Designing a minibinder against a RiboL-PSP-HEPN domain protein

The target was a RiboL-PSP-HEPN domain-containing protein from Bacillota, possibly one domain of a longer chain.

Target sequence: MEDNSLDCGLTISNMSHELFNDALYYKEQSETFTDFFIQWRYKRSAIISFCASAEAWMSSLIKCNLKDKSISSREQEVLDFINDHNANMPVGYNNVRRKLYNFIPAAITGSTLNWTTNRNVNFERYIVLSNMRNNIVHYATRNGSVIRSNEFSDLLDQAAQIIEDLFNEYDILGSRVKTPSWFKERLSKEI

Starting binder, 64 residues: MIEIDTDFFKMKIKADEDNIQIFIQFKIDVTLEEARKVMEALKEISLKLLPYPNFSITIEIKKR

The two are predicted to dock like this:
Amino acid sequence: MEDNSLDCGLTISNMSHELFNDALYYKEQSETFTDFFIQWRYKRSAIISFCASAEAWMSSLIKCNLKDKSISSREQEVLDFINDHNANMPVGYNNVRRKLYNFIPAAITGSTLNWTTNRNVNFERYIVLSNMRNNIVHYATRNGSVIRSNEFSDLLDQAAQIIEDLFNEYDILGSRVKTPSWFKERLSKEI
Amino acid sequence: MIEIDTDFFKMKIKADEDNIQIFIQFKIDVTLEEARKVMEALKEISLKLLPYPNFSITIEIKKR
């Protein structure tokens, strides 16, 4: 038989899982080096990847909970942006507190939560983690001591649990999609 | 892992809850355009089987 055939490959993977696994890997790497600067290189990468994983899953939550529903023009605006970032970002969608209390709950139940009357400890823990990530990506010179502090390391040690606990809250709220098992992983693996 | 071996192609499928890998070795002459159409169809089918959005998707086609 003549060898004039083609080899083809298709790979599809979930970005939230990939980013969570990346974060676990970076956290593990930070624990193996003794050099201060190498350790912090990996610690920063870990927190960024943990938060990126959470953001990817937040988008999935909204999309899955609105699927096959009669949706408002506001909800369609959110879906359009999630599916194509060239679309206009909905007002407030860049605010993590509004995403957690307003956008995601509205997709699940049709109603928002109020952080004064419906304060959620697990939402607030994630907001603290997200704010630490923001100190890296929106760096100002006063942030230098914060992004190399014991508080940073403590948040990193808790990050995976914070994210799992966050998304379990939406299971409790009644999300149509159950929190994926990868948020329970604590060791990186090949995926 | 599922392996499908026919007169026209050999296919290997590896899948779990959130990812799919499909490899095809064609045993007959197909054009790049025909192969691309097959891989795009497999992508569309695969996406219907996965419960979540936000996938990283790679299609590779190369001459053996």

The site consisted of a target strand running from Leu6 to Asn14 and the helices and loops beside it, including Trp57, Ser60, Cys64 and Trp182. The binder's third and fourth strands paired with either side of the target strand, its helix lay over Leu10 and Ile12, and its loop around positions 52 to 54 reached the target helices.

All structures and outcomes here were computed, and none was tested experimentally. Each variant was compared with the parent sequence, the best design up to that point.

Variant 1. S56N changed a fourth-strand serine that made backbone hydrogen bonds with target Ser13 and packed against Met15. The mutation was predicted to be neutral and was not kept. Asn56 made the same contacts, probably because strand pairing uses main-chain atoms that both residues supply.

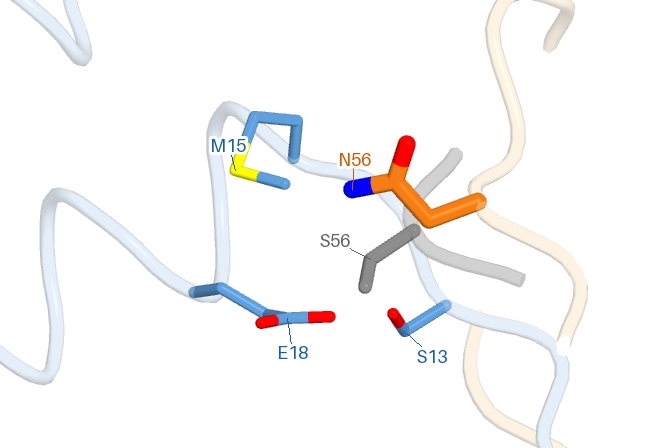
S56N beside target Ser13, Met15 and Glu18, with the old side chain gray, the new one orange and target residues blue. Only one of the repeated predictions is pictured each time, with dashes for its possible hydrogen bonds; a bond that most other predictions lack is treated as absent in the text.

Variant 2. L49A shortened a helix residue with no lasting target contact, and N54L replaced a loop residue that hydrogen-bonded to target Met15, Ala56 and Ser60. Predicted binding was about the same, so the parent stayed. Ala49 remained off the interface, Leu54 packed against target Ser59, and binder Pro53 lost its backbone bond to Asn14. New packing may have offset the lost hydrogen bonds.

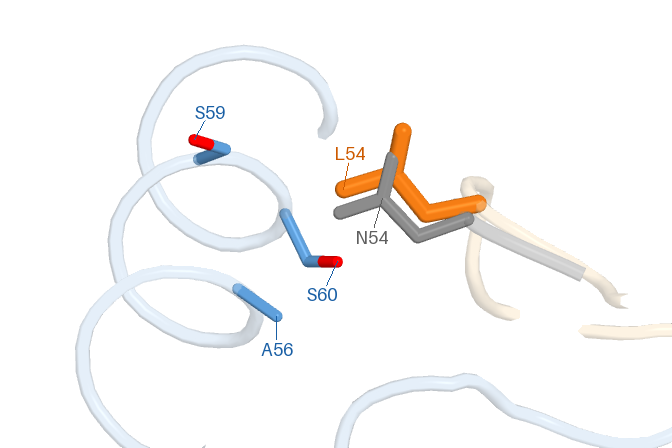
N54L with target Ala56, Ser59 and Ser60.

Variant 3. K43L altered a helix lysine resting on target Leu10, while N54T revisited the asparagine bonded to Met15, Ala56 and Ser60. The pair was predicted to be neutral and was set aside. Leu43 reached both Leu10 and Ile12 of the target. Thr54 kept a bond to Ser60 and made a backbone bond to Asn14 as binder Pro53 lost its own, suggesting an even exchange.

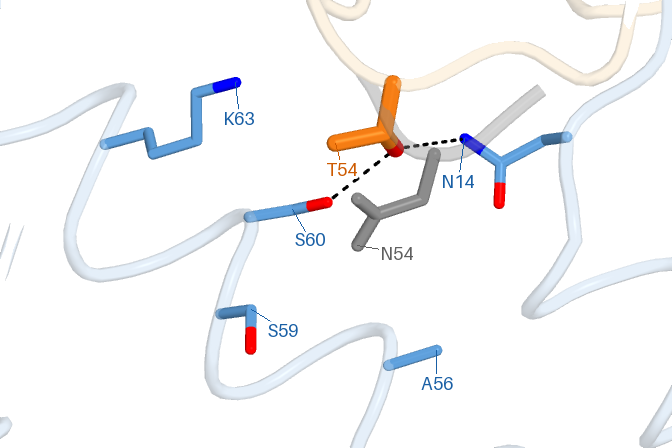
N54T with target Asn14, Ala56, Ser59, Ser60 and Lys63.

Variant 4. P51N replaced a loop proline that grazed target Cys64, and Y52W enlarged a tyrosine lying against Trp57, Val177, Pro180 and Trp182. Binding was predicted to be essentially unchanged, and neither mutation was retained. Asn51 had no persistent contact, and Trp52 touched only target Trp57. The tyrosine's broad packing therefore seemed to contribute less than its extent implied.

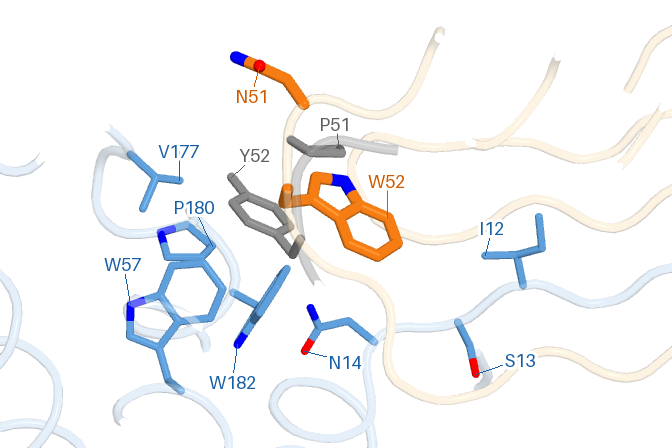
P51N and Y52W with target residues including Trp57, Val177, Pro180 and Trp182.

Variant 5. F55Y added a hydroxyl to a fourth-strand ring that packed on target Ile12 and Ser13, and S56N again replaced the serine next to Ser13 and Met15. This variant was predicted to bind better and became the parent sequence. Tyr55 extended its packing to target Asn14, Asn56 kept the serine's contacts, and binder Asn54 gained a hydrogen bond to target Lys63. Since S56N alone had been neutral, the gain probably came from the tyrosine or from the combination.

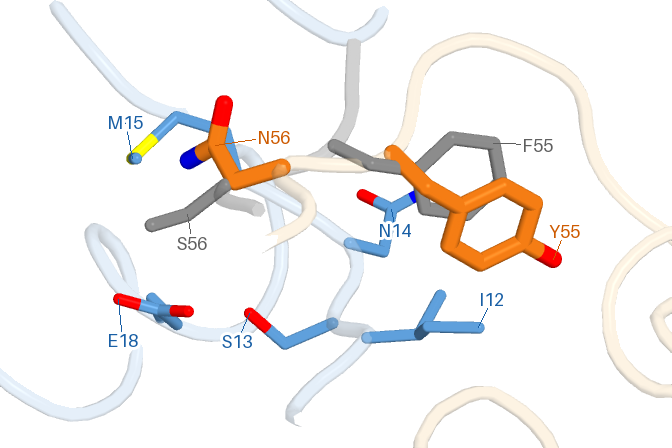
F55Y and S56N with target Ile12, Ser13, Asn14, Met15 and Glu18.

Variant 6. R64K changed the binder's last residue, which paired with the backbone of target Ser5, packed on Ser5 and Asp7, and formed a salt bridge with Asp7. The swap was predicted to be neutral and was not adopted. Lys64 kept everything except the salt bridge, and binder Lys63 came to rest on target Leu6. A charge pair at a chain end, probably exposed to water, may have been worth little.

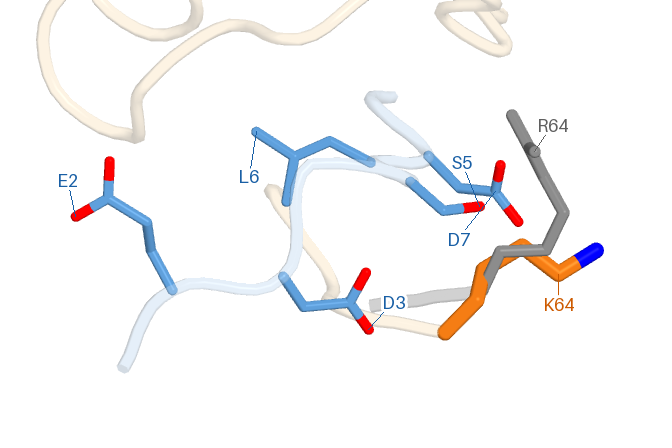
R64K with target Glu2, Asp3, Ser5, Leu6 and Asp7.

Variant 7. Y52Q put a flexible polar side chain in place of the loop tyrosine that contacted target Trp57, Val177, Pro180 and Trp182. It was predicted to improve binding and was carried forward. Gln52 touched only Pro180 and Trp182. Elsewhere, binder Lys14 formed a salt bridge with target Glu190, Asn19 moved from Ser13 to Ile191, Pro53 reached Val177, and Asp18 left His17. The benefit may have arisen from this wider resettling.

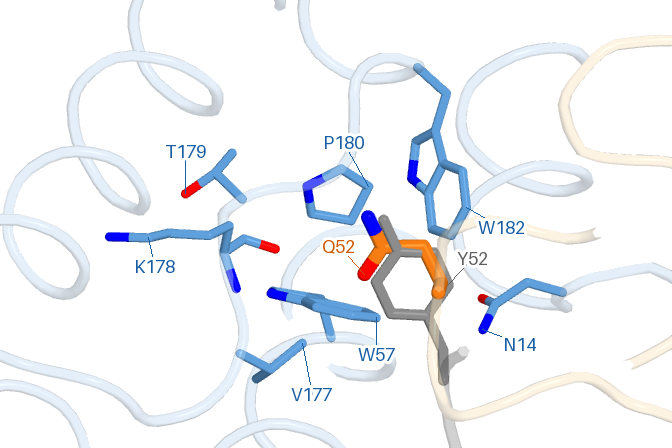
Y52Q with target residues including Trp57, Val177, Pro180 and Trp182.

Variant 8. Q52V replaced that glutamine, which lay on target Pro180 and Trp182, with a short branched residue. The variant was predicted to bind worse, so Gln52 stayed. Val52 packed on target Trp57 and Cys64 instead, and the recently gained contacts with Glu190, Ile191 and Val177 disappeared. Branching close to the backbone may have favored a less suitable loop shape.

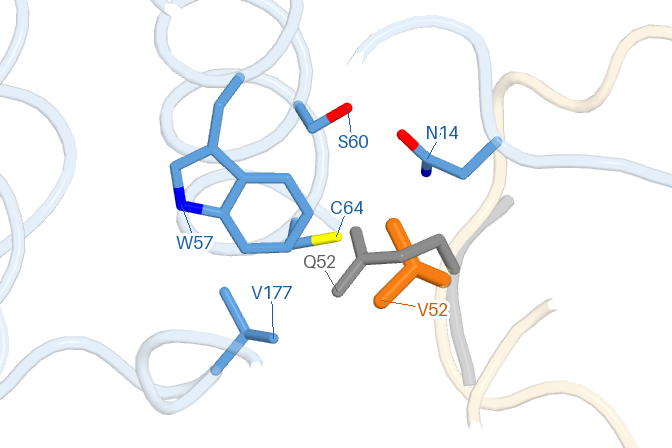
Q52V with target Asn14, Trp57, Ser60, Cys64 and Val177, the old binder superimposed on the new pose.

Variant 9. P53I replaced a loop proline touching target Cys64 and Val177, and N54L replaced the asparagine, which by then made a backbone bond to Asn14. Together they were predicted to be beneficial, giving a new parent sequence. Ile53 packed against target Asn14, Trp57 and Ser60. Leu54 packed on Met15 and Ser59, with backbone bonds to Met15 and Ser60. Binder Gln52 shifted to target Lys67, and the Glu190 and Ile191 contacts were lost. The hydrophobic pair plausibly seated the loop between the target's strand and helix. N54L had appeared in a neutral variant earlier, so it may have needed Ile53 or the intervening mutations.

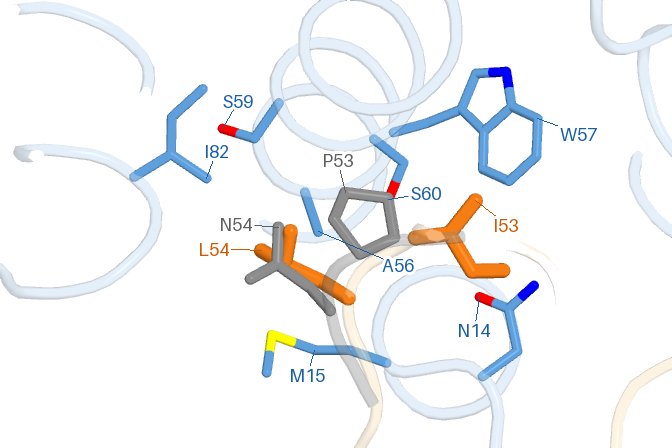
P53I and N54L with target residues including Asn14, Met15, Trp57, Ser59 and Ser60, the old binder superimposed on the new pose.

Variant 10. I57W placed a large ring at a fourth-strand position that packed on target Ile12. It was predicted to impair binding severely and was discarded. The binder's Trp57 still touched Ile12, but Leu54 lost its packing and backbone pairing with target Met15, and Asn56 lost a hydrogen bond to Glu18. The extra bulk probably displaced the neighboring stretch of the binder.

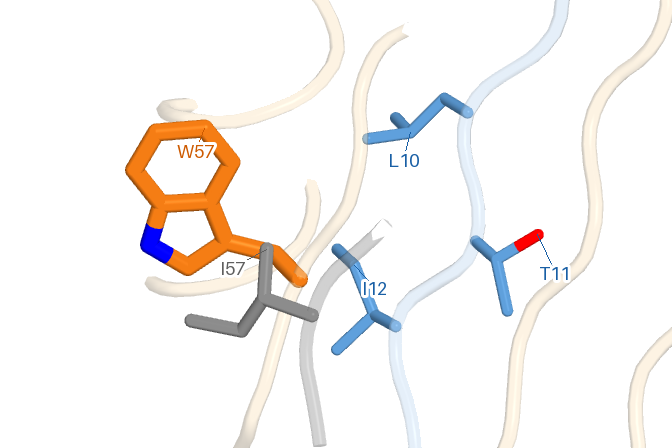
I57W with target Leu10, Thr11 and Ile12.

Variant 11. L47Y changed a helix leucine on target Ile12, and I53R put a charge in place of the isoleucine against Asn14, Trp57 and Ser60. This design was predicted to bind far worse and was dropped. Tyr47 hardly reached Ile12, Arg53 kept only Trp57, and binder Leu54 lost its packing on Met15 and its bond to Ser60. Both mutations removed aliphatic packing, so either could have been responsible.

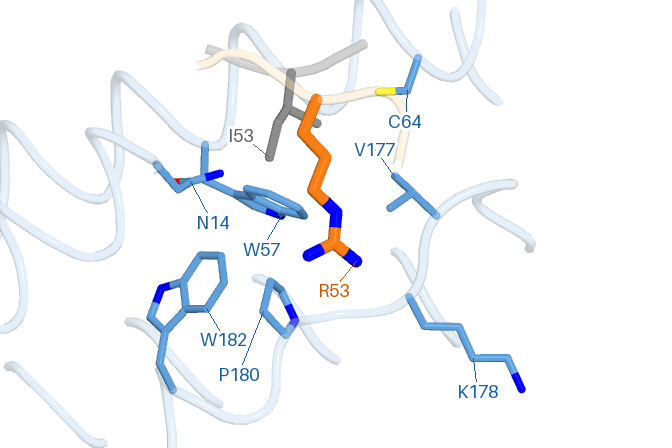
I53R with target residues including Asn14, Trp57, Cys64 and Trp182.

Variant 12. K43A trimmed the helix lysine on target Leu10, and Q52F replaced the glutamine resting on Lys67. The pair was predicted to be strongly deleterious, and the parent stood. Ala43 still touched Leu10, but Phe52 found no stable partner. Binder Ile53 lost target Trp57, while Leu54 traded Ser59 and Ser60 for Ala56. The ring may have unseated the loop, although a cost from the alanine could not be excluded.

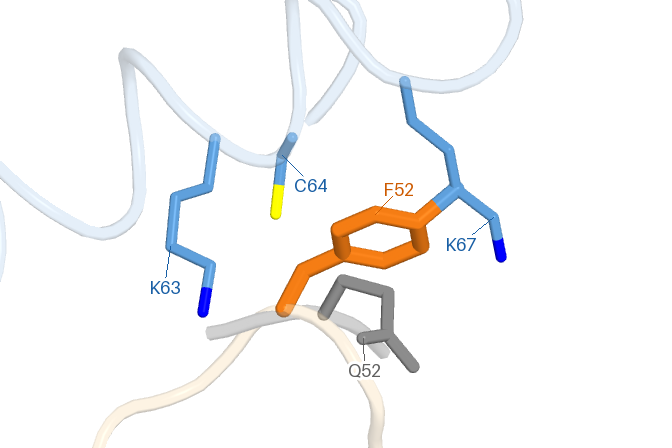
Q52F with target Lys63, Cys64 and Lys67.

Variant 13. L47I altered the helix leucine on target Ile12, and E60N changed a fourth-strand glutamate paired with the backbone of Gly9. Predicted binding was much worse, and neither was kept. Asn60 preserved the pairing, whereas Ile47 only brushed Ile12. These small contact changes did not explain so large a loss. Isoleucine suits helices less well than leucine, and asparagine is a poor strand former, so either may have strained the fold.

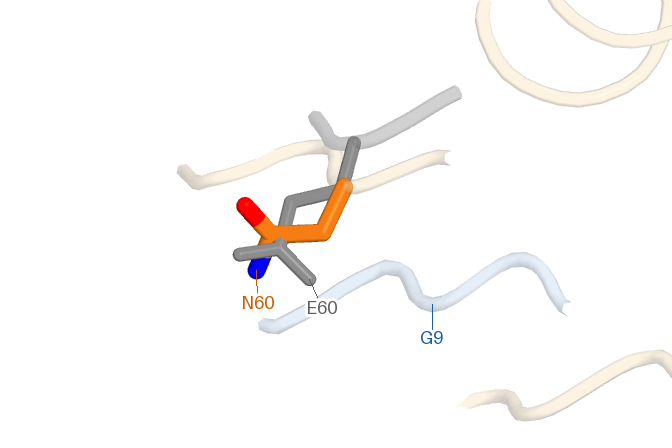
E60N with target Gly9.

Variant 14. F23Y modified a third-strand ring in slight contact with target Cys8 and Gly9, and Y55N replaced the tyrosine on Ile12, Ser13 and Asn14. The variant was predicted to bind worse and was not retained. Tyr23 stayed marginal, while Asn55 made backbone bonds with Ser13 but lost the ring's packing. Binder Ile53 also left target Ser60, and Asp18 moved toward His17, Glu185 and Lys189. Loss of the ring at 55 was the likelier cause, though it was not tested alone.

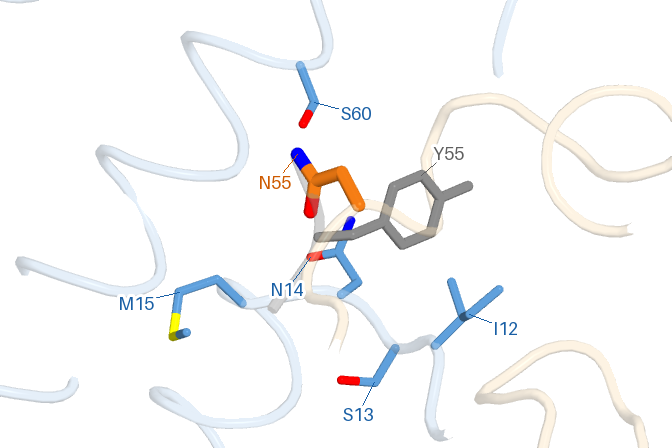
Y55N with target Ile12, Ser13, Asn14, Met15 and Ser60.

Variant 15. Q21K changed a third-strand glutamine on target Thr11, and Q52P replaced the loop glutamine against Lys67. The combination was predicted to improve binding and became the parent sequence. Lys21 kept Thr11 and hydrogen-bonded to the backbone of Ile191, the target's last residue. Pro52 packed on Cys64 and Lys67, and binder Asn56 gained packing on target Glu18. Proline may have stiffened the loop while lysine added an anchor, but their contributions were not separated.

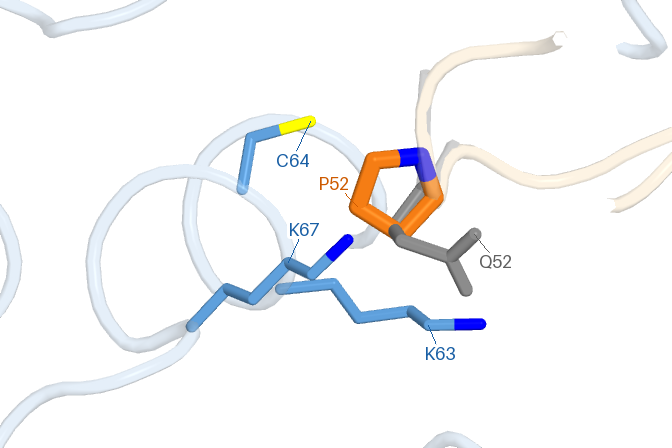
Q52P with target Lys63, Cys64 and Lys67.

Variant 16. D18E lengthened a loop aspartate that packed on and hydrogen-bonded to target Asn14, and I24V shortened a third-strand residue paired with the backbone of Cys8. The mutations were predicted to be neutral and were not kept. The binder's Glu18 added a hydrogen bond to target Trp182, Asp29 gained one to Asn4, and Val24 preserved the pairing. Such peripheral bonds may simply have replaced bonds to water.

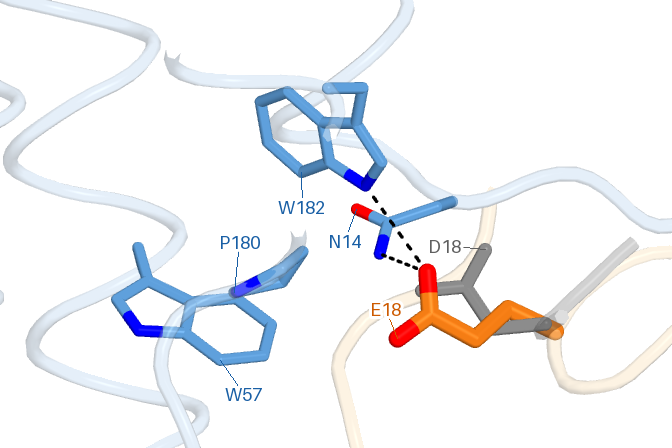
D18E with target Asn14, Trp57, Pro180 and Trp182.

The best design was variant 15, which differed from the start by Q21K, Y52P, P53I, N54L, F55Y and S56N. It was predicted to bind far better than the starting binder, and its interface was modelled with confidence.

Final binder: MIEIDTDFFKMKIKADEDNIKIFIQFKIDVTLEEARKVMEALKEISLKLLPPILYNITIEIKKR

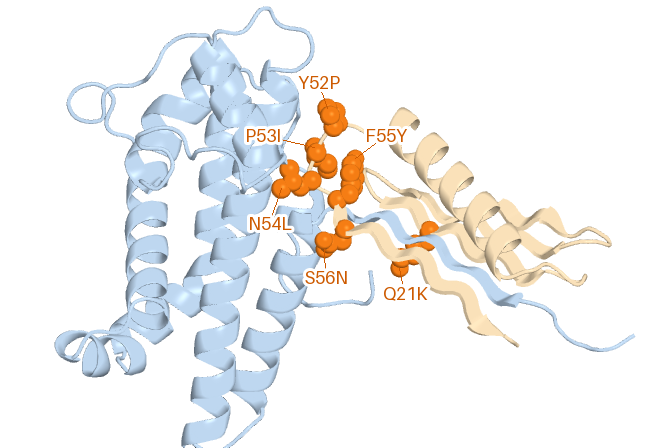
The final complex, with the target pale blue, the binder pale orange and the side chains that differ from the start as orange spheres.

The predictions favored a binder that paired with both edges of the target's Leu6 to Asn14 strand, through binder positions 20 to 26 and 56 to 64. Hydrophobic side chains covered that strand: Val30 and Leu32 on target Leu6, Met39 and Ile59 on Leu10, and Leu47, Leu50 and Ile57 on Ile12. Beside it, the favored pattern was proline at 52 against target Cys64 and Lys67, aliphatic residues at 53 and 54 against Trp57, Ser60 and Met15, and an aromatic ring, preferably tyrosine, at 55. The best design also carried Lys21, reaching the target's C-terminus, and Asn56, bonded to target Glu18.

The clearest things to avoid were tryptophan at 57 and valine at 52. Phenylalanine at 52, arginine at 53, asparagine at 55 or 60, alanine at 43, tyrosine at 23 and replacements for Leu47 were also suspect, though each was seen only alongside another mutation. Gaining or losing polar contacts at binder positions 18 and 64 made little difference to predicted binding.